# Sequence swaps in a minibinder against a Mesorhizobium peptidase C51 protein

The target was a peptidase C51 domain-containing protein from an unclassified Mesorhizobium.

Target sequence (possibly a single domain): MYMDGEEGPEWLWCAGFSFFILYQASYLLKQKAPMKSAVGVDTVVDRAKAAGNFLSEKDAKTTAGKARIRPGSFFLVRANPSHWSHMGIVSDAGDTTFNTCEGNSNDNGSSNGYEALERVRNYAGKDFVVWS

Starting binder sequence: LAGVMIPIIKLLRKNPKEFDKFFKRLVKKFEEGMSDKEIEKYSKDFNKLKKKIDKKDPKLKKEVEKMVEEEKAAQ

All structures here, and the effect of every swap, were inferred from computer predictions rather than measured.

## Round 1: I8F+R13A

In short, I8F+R13A sent predicted binding steeply downward. Binder I8 had rested against target Q24, A25 and L28, while R13, also in helix 1, had formed a salt bridge with target E118 and a hydrogen bond to the A116 backbone. The variant could not be placed reliably on the target. Crowding by the phenyl ring, loss of the charge pair, or both could have been responsible. The starting sequence remained the working design.

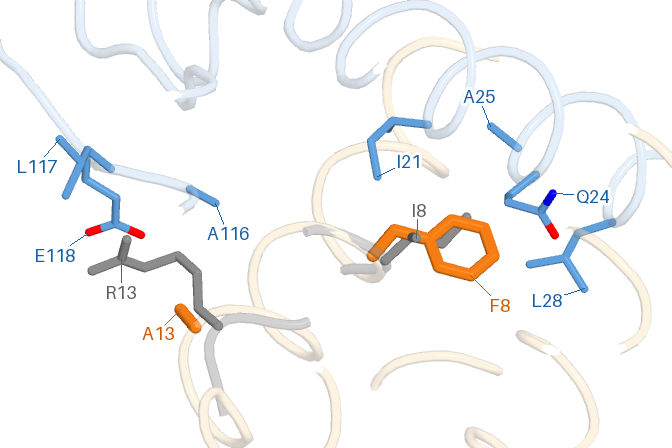
I8F+R13A near target Q24, A25, L28 and E118, with old side chains in gray, new ones in orange and target residues in blue. These views use one predicted model apiece and draw its polar contacts as dashes; the text follows the consensus of the predictions, so the two can differ.

## Round 2: P7L+I39M

P7L+I39M was flagged for a predicted affinity gain. Binder position 7, in helix 1, had no consistent target contact as either residue, and position 39, in helix 3, kept its contact with target Y23. Nearby in helix 1, V4 picked up target L28 and M5 picked up A25. Removing a proline may have steadied that helix, or flexible methionine may have fitted the tyrosine ring better. Both swaps entered the working design.

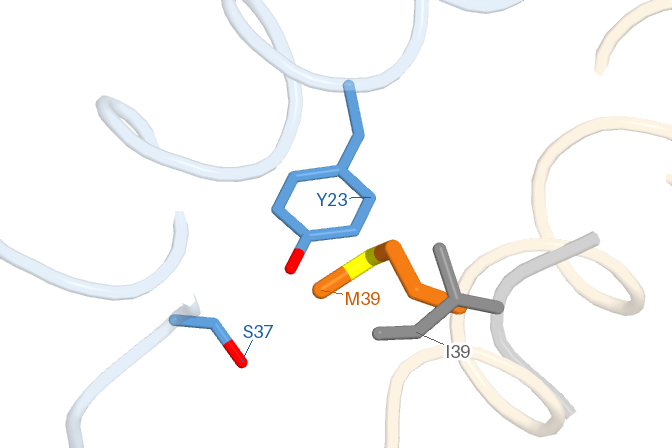
I39M beside target Y23 and S37.

## Round 3: R13W+D20V+M39Y

The R13W+D20V+M39Y swaps reduced predicted affinity for the target. Tryptophan at binder position 13 touched target A116 but gave up arginine's hydrogen bond and its salt bridge to E118. In helix 2, valine at 20 lay against target Y114 without aspartate's hydrogen bond to that backbone. Tyrosine at 39 added a hydrogen bond to target S37, which apparently did not make up for the polar links lost. None of the three was kept.

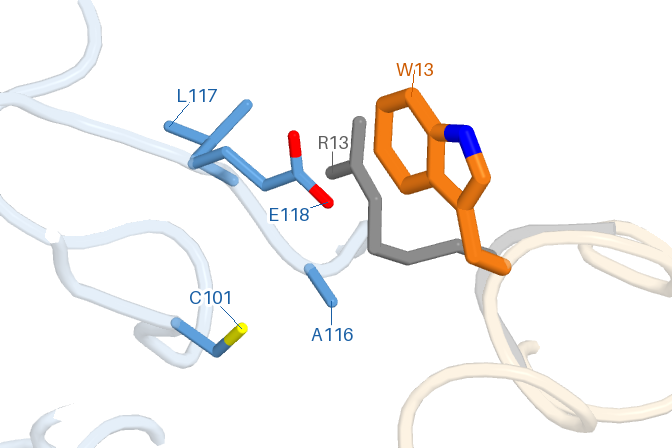
R13W beside target C101, A116 and E118.

## Round 4: L1M+V4I

Checked in silico, L1M+V4I looked like a downgrade. At the binder's N-terminus, methionine kept target A25 and L29 but traded L22 and P34 for S26. Isoleucine at 4 lost target L28, and binder M5 lost A25. Both swaps preserved hydrophobic character, so this patch probably cared about shape as well. The working design did not change.

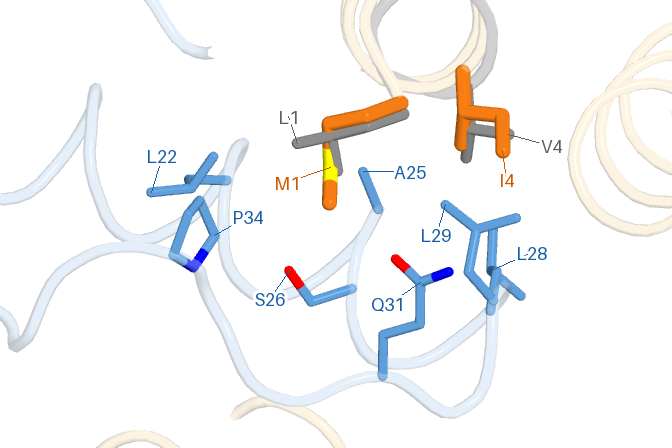
L1M+V4I among target L22, A25, L28, L29 and P34.

## Round 5: S43N+D45E+V64Y

What S43N+D45E+V64Y produced was tighter predicted binding. In helix 3, asparagine at 43 kept serine's hydrogen bond to target Q24 and its contact with Y27, and added packing against Q24. In helix 4, valine at 64 had only grazed target L28, whereas tyrosine lay against it. Position 45 had no regular partner on the target either way. The longer reach at 43 or 64 plausibly helped, though neither was tested alone. All three were carried forward.

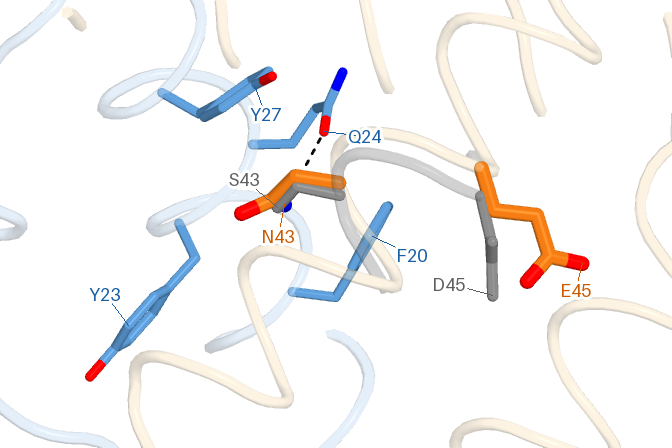
S43N+D45E with target F20, Y23, Q24 and Y27.

## Round 6: F23L+N43T

Variant F23L+N43T, modelled against the target, showed a loss in affinity. Binder F23, in helix 2, had spanned target W13 and F20, but leucine reached only W13. Threonine at 43 retained asparagine's partners, although binder D36 lost its hydrogen bond to target Y23 and binder F46 came off Q24. Removing a ring that linked two target aromatics was one plausible cost, and a disturbed helix 3 another. Both swaps were dropped.

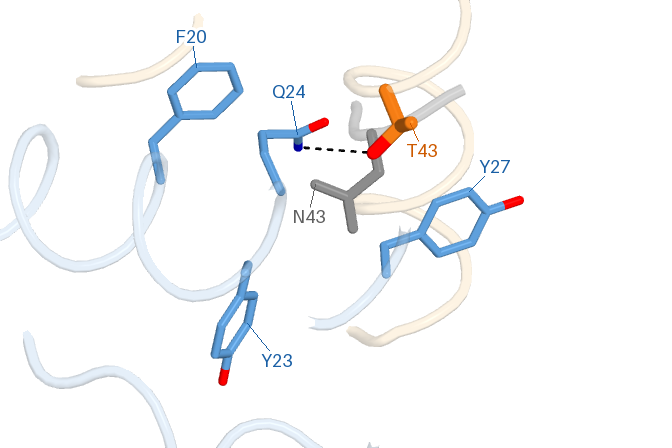
N43T beside target Q24 and Y27.

## Round 7: E40G+Q75W

For E40G+Q75W, the direction of predicted binding was sharply down. Glycine erased the contact between binder E40 and target Y27, and may also have loosened helix 3. At the binder's C-terminus, Q75 had hydrogen-bonded to target Q31 and the L29 backbone. Tryptophan touched both residues but bonded to neither, suggesting that bulk was a poor substitute for an amide there. The working design stayed as it was.

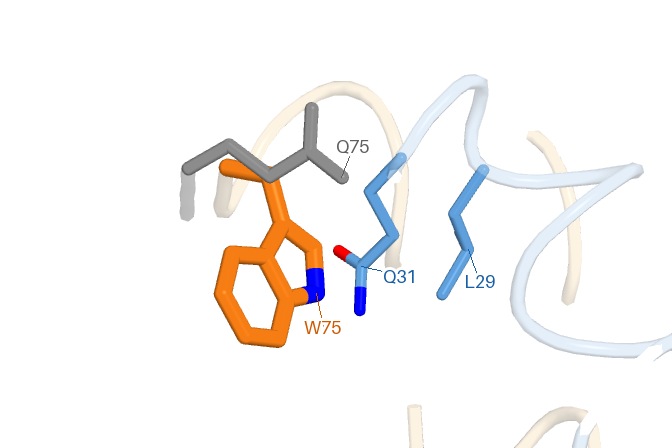
Q75W beside target L29 and Q31.

## Round 8: D20E+F30Y+E31K

D20E+F30Y+E31K was flagged as making little difference to predicted affinity. All three sat in helix 2. Tyrosine at 30 added a hydrogen bond to the target A38 backbone but shed contacts with A15 and F19. Position 31 touched target L12 whichever charge it carried, and glutamate at 20 lost an already faint contact with target Y114. The effects may have been small or may have cancelled, and none of the swaps was adopted.

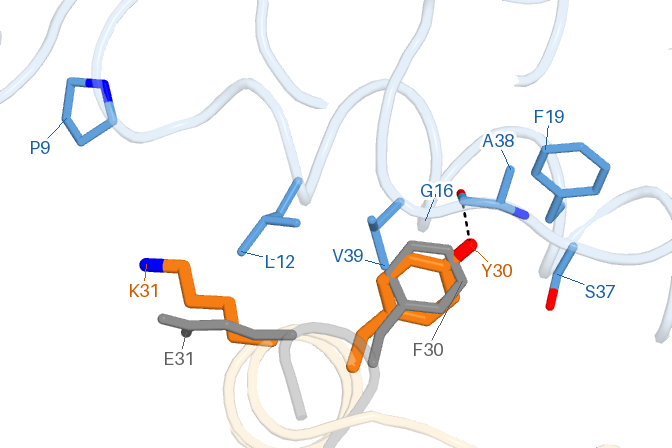
F30Y+E31K near target L12, G16, S37, A38 and V39.

## Round 9: I6M+F30Y

The I6M+F30Y swaps enhanced predicted affinity for the target. Methionine at 6, in helix 1, met the same target residues as isoleucine, P71 and S91. Tyrosine at 30 again gave up target F19 and bonded to the A38 backbone, this time keeping A15. A ring tipped with a hydroxyl seemed suited to a spot where small residues leave backbone accessible. Still, F30Y had brought no net gain in round 8, so methionine may have mattered too. Both joined the working design.

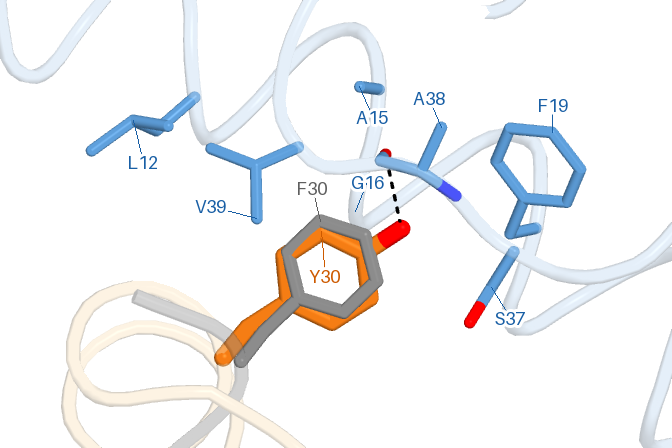
F30Y beside target A15, G16, S37, A38 and V39.

## Round 10: M6I+D20V

Run in silico, M6I+D20V looked like a major downgrade. Isoleucine at binder position 6 still touched target P71 and S91, and valine at 20 sat more firmly on target Y114 than aspartate had. Those local contacts did not explain the drop. Elsewhere, binder Y30 lost target A15 and A38, hydrogen bond included, hinting that helix 2 had shifted. The working design kept M6 and D20.

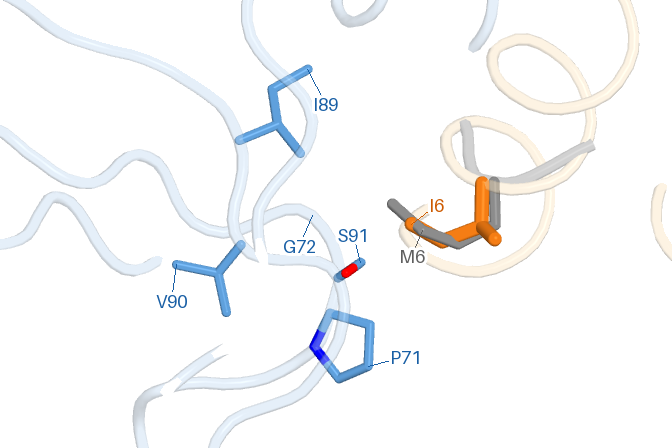
M6I beside target P71 and S91.

## Round 11: L26V+Y30N+Q75Y

What came of L26V+Y30N+Q75Y was weaker predicted binding. Valine at 26, in helix 2, still reached target F20. Asparagine at 30 preserved the hydrogen bond to target A38 but packed only against G16, suggesting that the bond could not stand in for the ring. Tyrosine at 75 also lost glutamine's hold on target L29 and Q31, so the blame could not be assigned to one swap. All were discarded.

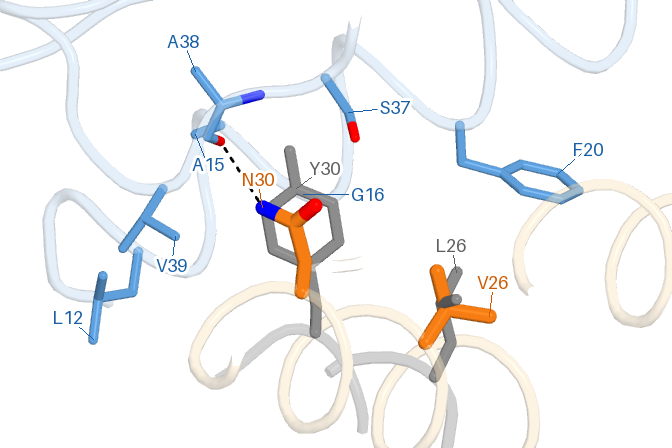
Y30N+L26V with target G16, F20 and A38.

## Round 12: L12Y+F22I

Variant L12Y+F22I came out with a large loss in computed affinity. Binder L12, in helix 1, had only brushed target F17 and I21. Tyrosine engaged F17 and A116 and bonded to the Y114 backbone. Meanwhile, isoleucine at 22, in helix 2, nearly let go of target F20, and binder Y30 left A15 and A38 to bond with the F20 backbone. The added contacts may have come at the price of unseating helix 2. Neither swap was kept.

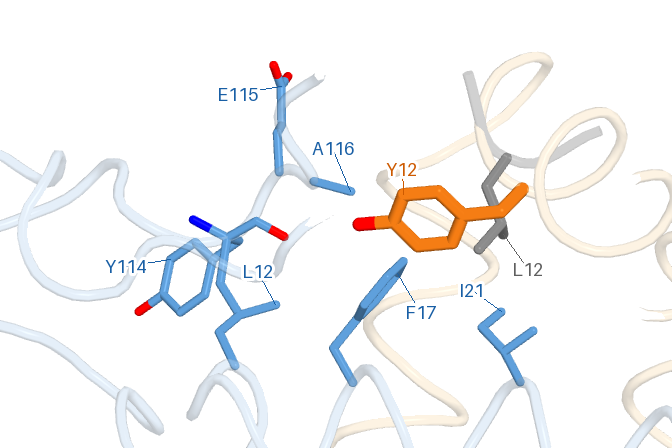
Binder L12Y among target F17, I21, Y114 and A116.

## Round 13: F22T+Y30L

Summing up F22T+Y30L, predicted binding fell a long way. Threonine at binder position 22 no longer reached target F20, and leucine at 30 retained only G16, with no hydrogen bond. Binder N43 also lost its bond to target Q24. Taking two rings out of helix 2 probably left too much of the target's surface uncovered. The working design was unchanged.

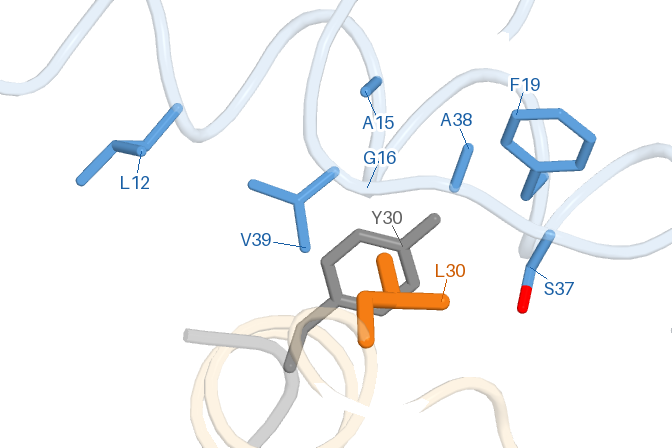
Y30L near target A15, G16, A38 and V39.

## Round 14: M5W+D36N+E71I

The flag on M5W+D36N+E71I was a severe predicted affinity loss. Binder M5 had nestled among target I21, L22, A25, G72 and I89. D36, in helix 3, had hydrogen-bonded to target Y23, and E71, in helix 4, had touched L29. No trustworthy arrangement emerged for the variant, so its contacts were unknown. Rigid tryptophan overfilling the methionine pocket was a reasonable but unproven explanation. None was carried forward.

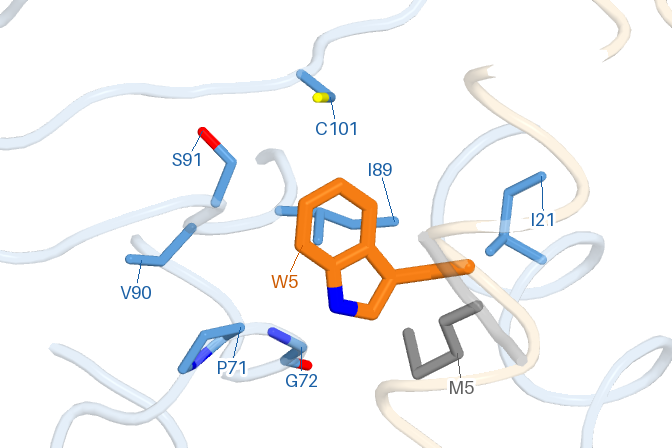
M5W, with the variant overlaid on the working design's pose, near target I21, G72 and I89.

## Round 15: D20M+F23Y+F46K

The D20M+F23Y+F46K swaps greatly reduced predicted affinity. Binder F23 had contacted target W13, F20 and Y114, and F46, in helix 3, had covered F20 and Q24. Binder D20 had only skimmed target G113 and Y114. Again the variant's placement was too uncertain to read. A lysine charge beside target F20, or a hydroxyl forced into the aromatic cluster, could have been costly. All three were set aside.

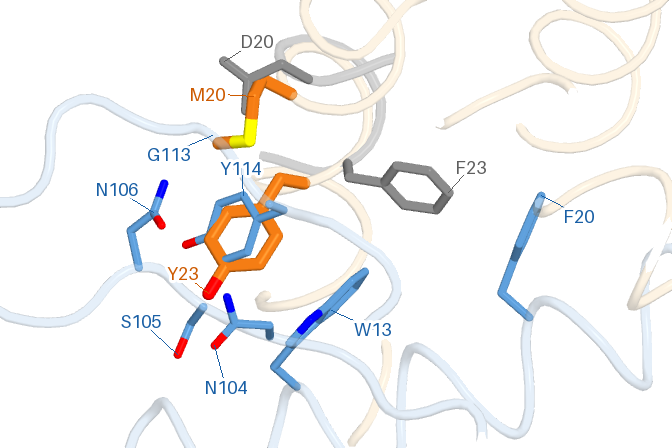
F23Y+D20M, superimposed on the working design's pose, near target W13, F20, G113 and Y114.

## Round 16: Y30F+M39F+N43S

Checked in silico, Y30F+M39F+N43S looked like a wash. Phenylalanine at binder position 30 lost the hydrogen bond to target A38 but kept broad ring packing. Serine at 43 still bonded to target Q24, with less packing. Phenylalanine at 39 added target F19 and S37 to methionine's F20 and Y23, perhaps offsetting those losses. The working design was retained.

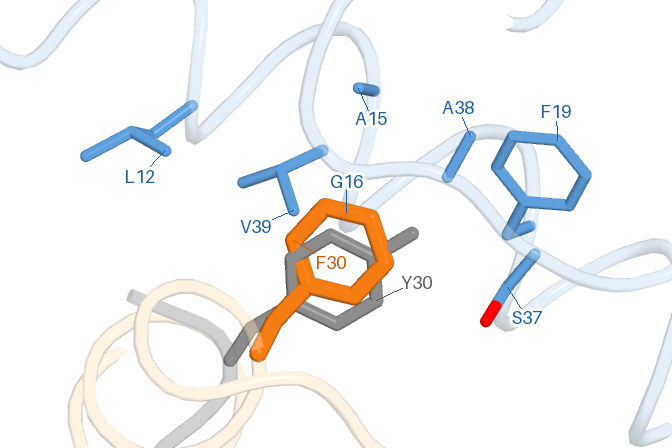
Y30F beside target A15, G16, F19, A38 and V39.

## The resulting design

The best design was the one from round 9, carrying I6M+P7L+F30Y+I39M+S43N+D45E+V64Y. It had a confidently modelled interface and was predicted to bind far better than the start.

Final sequence: LAGVMMLIIKLLRKNPKEFDKFFKRLVKKYEEGMSDKEMEKYNKEFNKLKKKIDKKDPKLKKEYEKMVEEEKAAQ

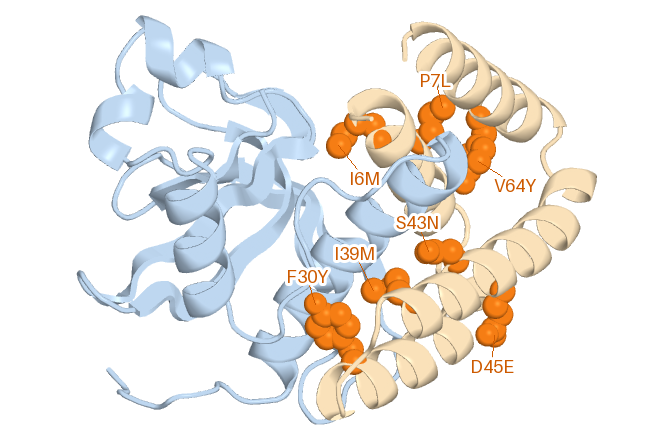
The whole final complex, with the target in pale blue, the binder in pale orange and side chains that differ from the start as orange spheres.

## What this target wants from a binder

Every round combined swaps, so preferences at single positions were inferences. Along binder helix 1, the predictions favored aliphatic side chains: L1, V4 and I8 around target A25, M5 and I9 by target I21 and I89, and M6 on target P71, with leucine in place of proline at 7.

In the middle of the interface they favored rings, with binder F22, F23 and F46 surrounding target F20. Position 30 did best as an aromatic lying across target G16 and the S37 to V39 loop, where tyrosine could also bond to backbone. Binder M39 on target Y23 and Y64 on target L28 extended the packing.

The favored polar links were binder R13 to target E118, D36 to target Y23, a small hydrogen-bonding residue such as N43 to target Q24, and Q75 to target Q31.

The predictions went against variants that put large rings at binder positions 5, 8, 12 or 75, removed R13, stripped the rings from 22, 23, 30 or 46, or placed valine at 20 or glycine at 40. New contacts did not guarantee better predicted binding, especially when established ones were lost along the way.